# Minibinder design against a Tautonia AMOP domain-containing protein

The target is an AMOP domain-containing protein from Tautonia, possibly a single domain of it.

Target sequence: MLSSRMLVTTLALTALPGCAAAGPRRPLADRVVPCPCAVGDLALLPAEHPRIAIDRDPDRATERYHPGARVSYRLFDPDTDPVAGNQCAYDASGSLIPSGPAAGTPDRVSPRRSLLGHWLLDVRPFRRLGWMEYHRRGWAPVSEPCSPGSG

Starting binder sequence: QVSKDTLIEFLQWLAKQIGDKELAAGTKAFKDKGDKKTLITAILKAAERNKQSDAGTASVVDAVKAV

Backbone model:
């Protein structure tokens, strides 16, 4: 269980037209599948996203990077975006953690697309900036609207 | 593409994340002696142990060869 798929591709950005994507493109929040409000609702995603990949993060990584989360999953749907993905963290009751240090954040580069790219654009910046500044830079959690007390 | 130092930093992080001692040793041999063969072998074995895709693995191998 603890081993993740090691998915490393040549960064699409190294060969893409528009590597000088100096202007903002679509916001990251519009390029990912939003996190469902309950962990059990992850199983519903393939009905609307037939090519979605849903990967459980290793428990050791969840404990290290999302203290207070019970489990986290990564979502990658190439029909939504060929590069970006999302990460969804859930507490012990199975409810989405919507903010704060335990919350999951979108991936500018999904590890399914490129593990090296994911490390360069998501992991290393998160480690250097900390969760608060990382969220402020526009890489904040992205979820469906969740009612208070939803379960 | 990426610098040798950046690639080493990534490989050190990866070896720690997956707990792979052979990858850690291969990374050290590459860092200390430029030993690409030992590192590439370690990468391929780590990918197989973790059931990783061919495309992701090939891109890491290609990065090692390029530096």

All structures and binding outcomes here are computed predictions, not experimental measurements.

## 1. W13D

Binder W13, in helix 1, lies against target W119 and V123 and hydrogen-bonds to target Y65. Changing it to aspartate is predicted to impair binding, so the starting sequence remains the best design so far. The mutant cannot be placed reliably, probably because a short, charged side chain cannot cover the nonpolar surface under the tryptophan ring.

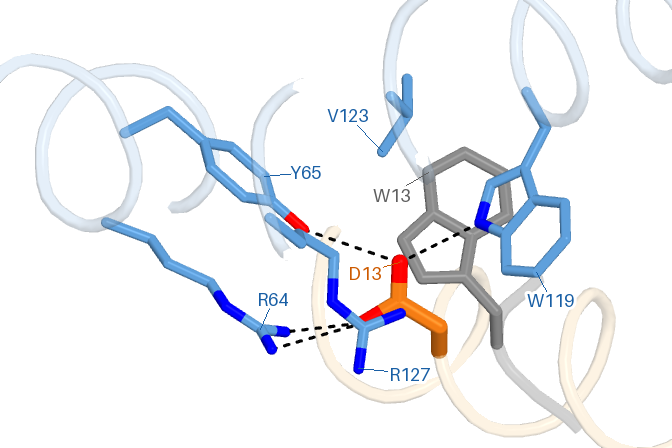
W13D with target Y65, W119 and V123, showing the old side chain in gray, the new in orange and target residues in blue. The close-ups each come from a single predicted structure, whose polar contacts are dashed; some don't hold up in repeat predictions, and the text doesn't count them.

## 2. T6I, R49K, K51M, A55V

Of these binder residues, only T6 in helix 1 reaches the target, grazing its W119, L120 and R124. The mutant is predicted to impair binding and is dropped. I6 rests on target W119 and V55 brushes target R113, but binder Q17 loses its hydrogen bond to target R64, which may offset those gains.

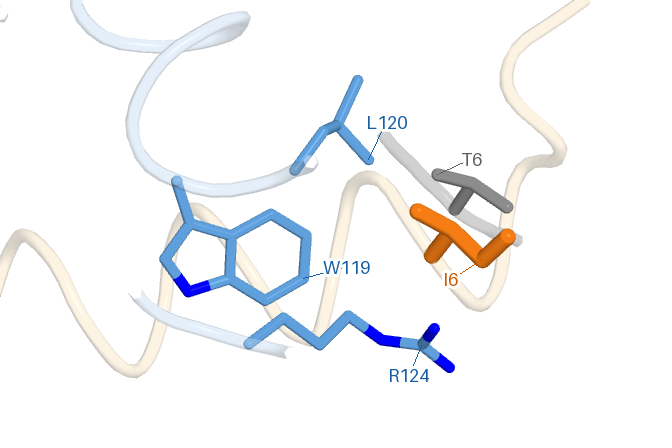
T6I beside target W119, L120 and R124.

## 3. N50Q, Q52F

Binder N50 in helix 3 and Q52 in the following loop have no lasting target contacts. Together the changes are predicted to impair binding. The binder sits differently, with Q50 grazing target L115 and F52 finding no partner. These contacts do not explain the loss.

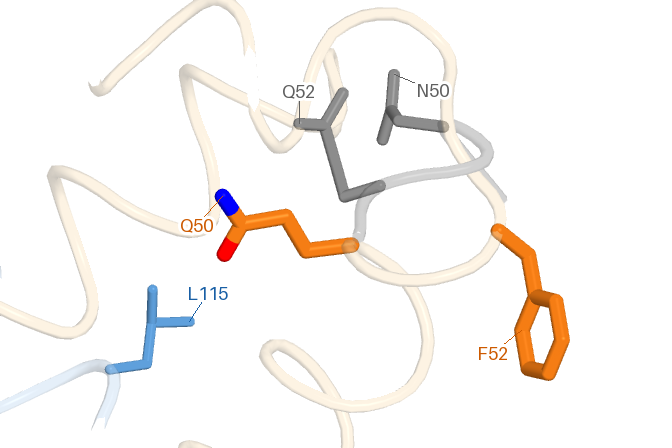
Q52F and N50Q with target L115, the old binder overlaid on the new pose.

## 4. F10H, N50L, Q52K, S59D

Binder F10 in helix 1 nestles against target L115, L116 and W119, while the other three residues lack stable contacts. This set is predicted to impair binding greatly, and no dependable arrangement emerges. Polar histidine probably suits that hydrophobic patch poorly, though its effect is not isolated.

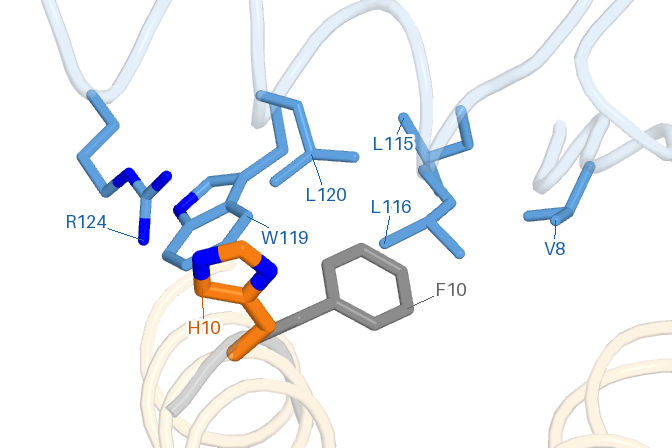
F10H overlaid on the earlier pose, with target L115, L116 and W119.

## 5. T6G, Q52K

Binder T6 skims target W119, L120 and R124, and Q52 has no regular partner. The pair is predicted to impair binding. The binder shifts: its V2 meets target L120, its Q17 loses the bond to target R64, G6 only grazes target W119 and K52 stays free. Glycine may also destabilize helix 1.

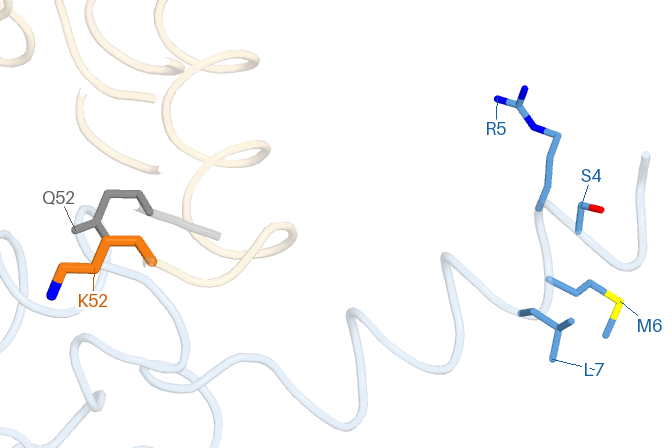
Q52K with target S4, R5, M6 and L7.

## 6. E9D, F10W, K16H, N50H

Binder E9 rests on target W119 and forms a salt bridge with target R124. Binder F10 covers the hydrophobic patch, K16 sits near the similarly charged target R64, and N50 is unengaged. The changes are predicted to impair binding severely, leaving the binder's position uncertain. Tryptophan may crowd the patch, and the shorter aspartate may fall short of the arginine.

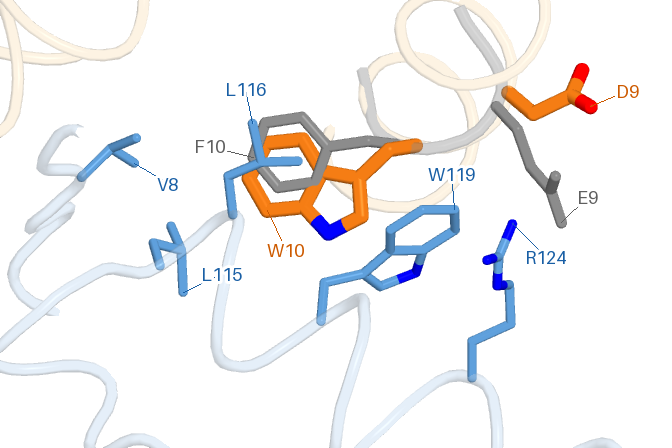
F10W and E9D overlaid on the earlier pose, with target L115, W119 and R124.

## 7. T6I, Q52S

Binder T6 lightly touches target W119, L120 and R124, whereas Q52 has no stable contact. This mutant is predicted to impair binding. I6 settles on target W119 and the binder shifts. As in mutant 2, that added contact seems insufficient to bring a net gain.

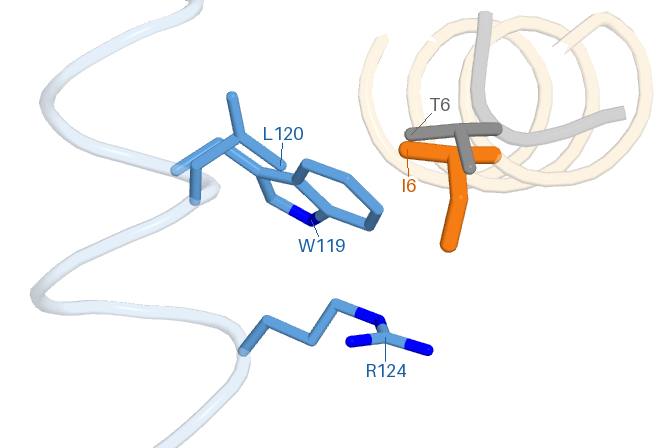
T6I near target W119, L120 and R124.

## 8. F10Y, V60Y

Binder F10 contacts target L115, L116 and W119, and V60 in helix 4 has no consistent partner. The two tyrosines are predicted to impair binding, with no reliable placement. Burying a hydroxyl at position 10 could be costly, as could the extra bulk at 60.

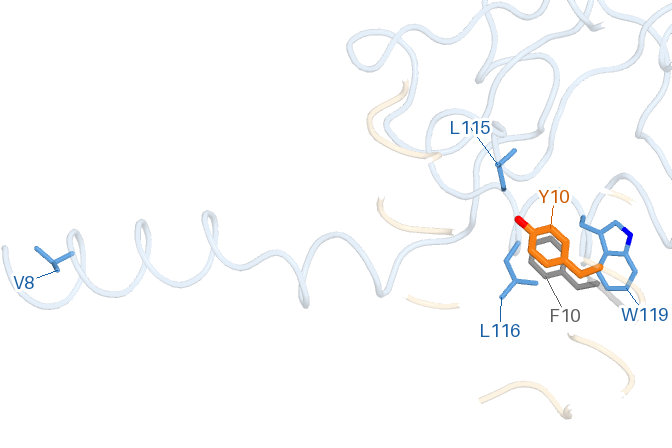
F10Y with target L115, L116 and W119.

## 9. I43F

Binder I43, in helix 3, makes no lasting contact with the target. Phenylalanine here is predicted to improve binding, and this becomes the best design so far. F43 reaches target L115, and binder W13 gains contact with target R127. The larger ring probably extends the hydrophobic surface around the leucine.

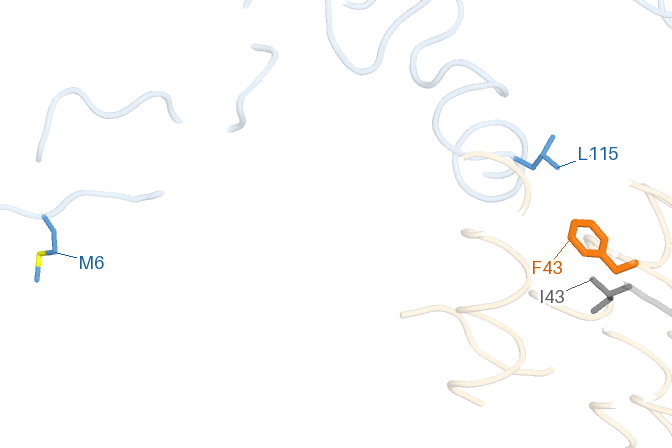
I43F with target M6 and L115.

## 10. Q17D, N50E

In the I43F design, binder Q17 in helix 1 grazes target R60, A61, R64 and Y65, while N50 is unengaged. The pair is predicted to improve binding, and both changes are kept. Target R60 now has a backbone hydrogen bond with D17, a salt bridge with E50 and contact with binder I18. Engaging this positive residue plausibly outweighs a lost hydrogen bond between binder S59 and target S114.

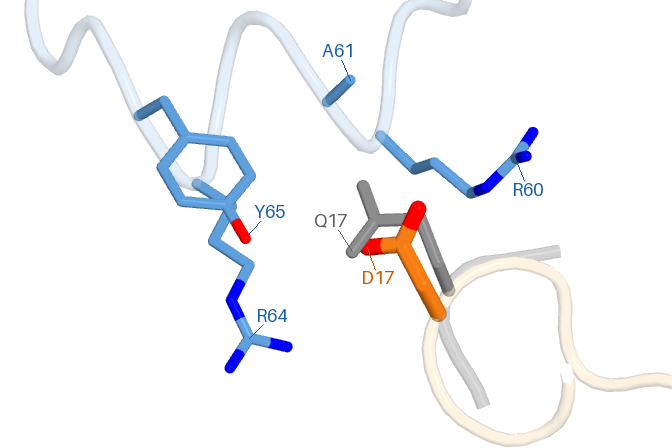
Q17D beside target R60, A61, R64 and Y65.

## 11. E9Q

Binder E9 lies on target W119 and pairs with target R124. Removing its charge is predicted to impair binding. Q9 keeps the tryptophan contact but loses the salt bridge, suggesting that a polar side chain here benefits from a charge partner.

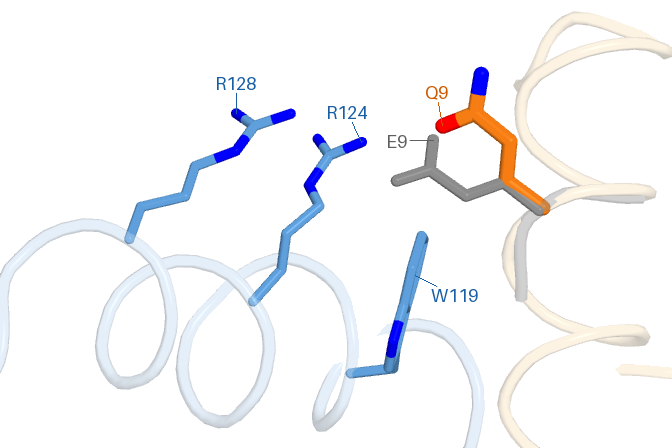
E9Q with target W119 and R124.

## 12. E9Y, Q52G, A55V, A63K

Binder E9 contacts target W119 and R124, and Q52 now touches target L115 and bonds to the backbone of target P111. In helix 4, A55 brushes target R112 and R113, and A63 brushes target L116. The combination is predicted to impair binding sharply and yields no trustworthy complex. Lost polar contacts or crowding at the alanine positions could be responsible.

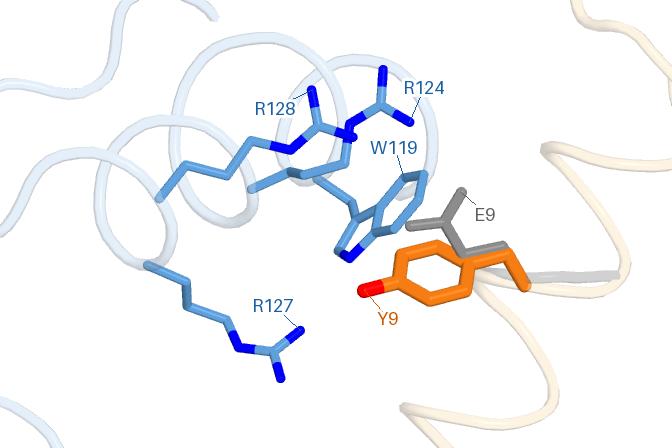
E9Y overlaid on the earlier pose, with target W119 and R124.

## 13. F10W, W13Y, S59I, V60E

Binder F10 covers target L115, L116 and W119, and W13 meets target Y65, W119, V123 and R127. S59 touches target S114 and bonds to the target backbone at L115 and L116, while V60 touches target L115. Replacing all four is predicted to impair binding greatly. Placement becomes unreliable, perhaps because the rings fit differently, the serine hydroxyl is gone and a charge faces a leucine.

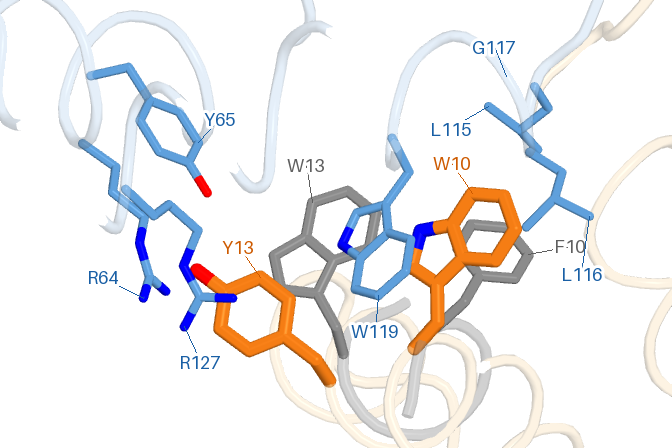
W13Y and F10W overlaid on the earlier pose, with target Y65, L115 and W119.

## 14. E9L, D17S, F43W, E50Q

Binder E9 contacts target W119 and R124, D17 and E50 engage target R60, and F43 lies on target L115. These changes are predicted to improve binding, and all four join the best design so far.

L9 rests on target W119, W43 and Q50 on target L115, and S17 is free. Binder T6 gains contact with target W119 and binder L14 with target L115, while binder K51 approaches the like charge of target R112. Both salt bridges disappear, as do contacts from binder V2, I18 and S53 to target L116, R60 and R112, respectively. Fuller nonpolar packing probably compensates, but no single change can be credited.

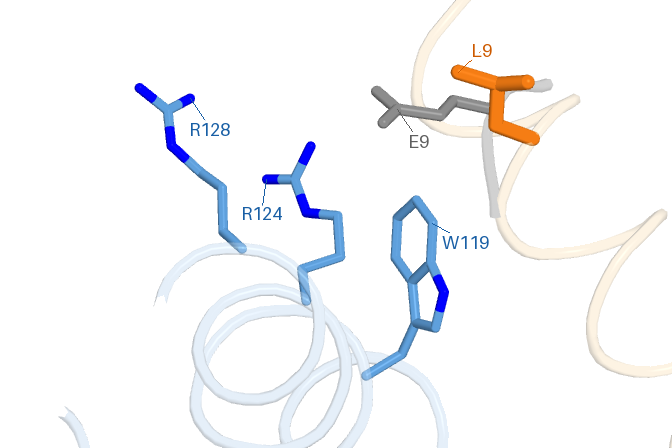
E9L with target W119 and R124.

## 15. L9F, F10Y, L14H, V60I

Binder L9 touches target W119, L14 touches target L115, V60 touches target L116, and F10 spans all three. This mutant is predicted to impair binding heavily and has no well-defined position. A hydroxyl and a histidine probably make the hydrophobic face of helix 1 too polar.

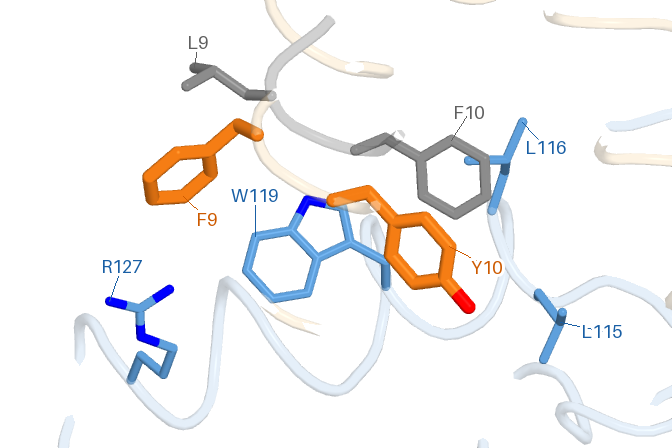
F10Y and L9F with target L115, L116 and W119.

## 16. L9F, F10Y, L14K, S53R

Binder L9, F10 and L14 cover the hydrophobic patch, while loop residue S53 bonds to the target backbone at R112 and R113. The set is predicted to impair binding greatly, with no credible placement. Lysine beside a leucine and arginine beside other arginines are both plausible causes, as is the tyrosine.

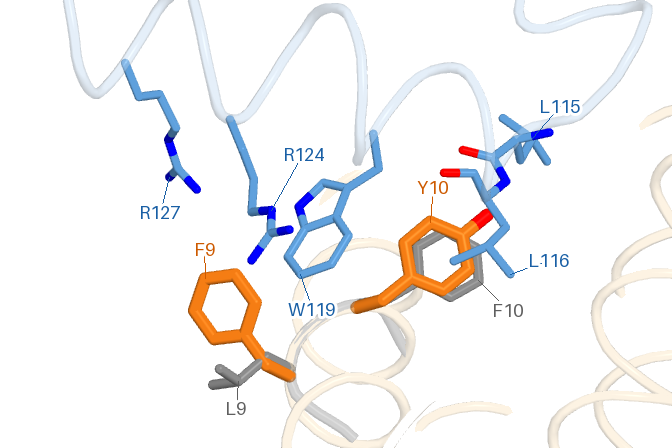
F10Y and L9F overlaid on the earlier pose, with target L115, L116 and W119.

## 17. Q52F

Binder Q52 now hydrogen-bonds to the target backbone at P111, S114 and L115. This change alone is predicted to impair binding severely. The binder no longer docks convincingly, probably because phenylalanine cannot replace the hydrogen bonds of the glutamine amide.

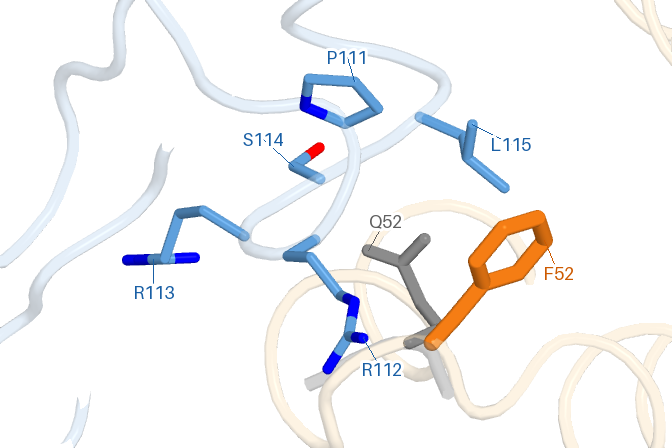
Q52F overlaid on the earlier pose, with target P111 through L115.

## 18. W13D

Binder W13 lies across target W119 and V123. Aspartate is predicted to impair binding by a wide margin. D13 forms salt bridges with target R64 and R127 and a hydrogen bond to target W119, while binder T6 loses its contact there. The polar links apparently cannot substitute for a large buried ring.

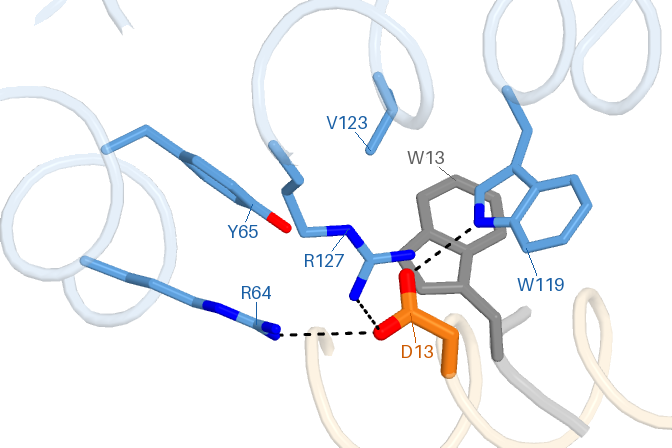
W13D with target R64, W119, V123 and R127.

## 19. L9E, G26A, K51N, Q52F

Binder L9 touches target W119, K51 lies against target R112, Q52 bonds to the target backbone, and G26 in helix 2 has no stable contact. Together the changes are predicted to impair binding greatly and are discarded. The binder shifts, E9 pairs with target R124, F52 touches target L115, and binder S53 gains a bond to the backbone of target R112. However, binder positions 6, 14, 50 and 51 lose their packing, which, with the missing Q52 bonds, likely outweighs the gains.

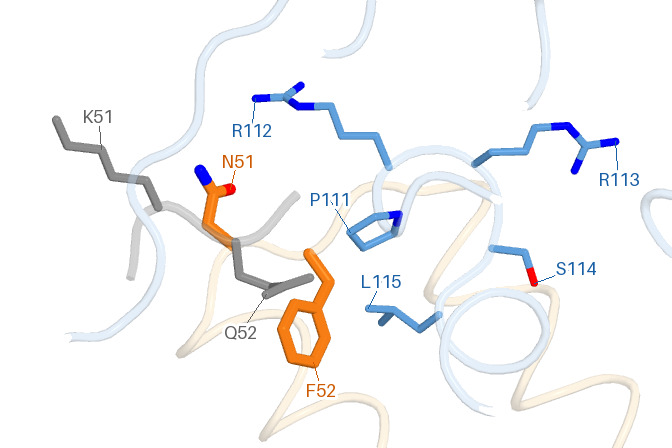
Q52F and K51N with target P111 through L115.

## What the predictions favor

Mutant 14 is the best design overall and is predicted to bind far better than the start. It carries E9L, Q17S, I43W and N50Q.

Final binder sequence: QVSKDTLILFLQWLAKSIGDKELAAGTKAFKDKGDKKTLITAWLKAAERQKQSDAGTASVVDAVKAV

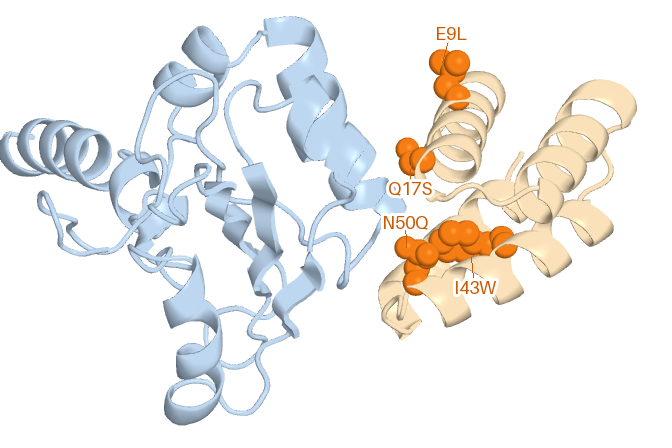
The final complex, with the target pale blue, the binder pale orange and side chains that differ from the start as orange spheres.

The predictions favor hydrophobic cover over target L115, L116 and W119. Binder F10 and W13 form its center, supported by T6, L9, L14, V60 and a large aromatic residue at 43. At binder position 9, glutamate is favored over glutamine, but the best combination uses leucine and does without salt bridges to target R124 and R60.

Along the target backbone from P111 to L115, the models favor hydrogen bonds from binder Q52, S53 and G56, with the glutamine supported by a single-change comparison.

The changes to avoid are aspartate at binder position 13 and phenylalanine at 52. More polar or bulkier rings at 10, and polar or charged residues at 14, also fare poorly in the predictions, although they appear only alongside other changes.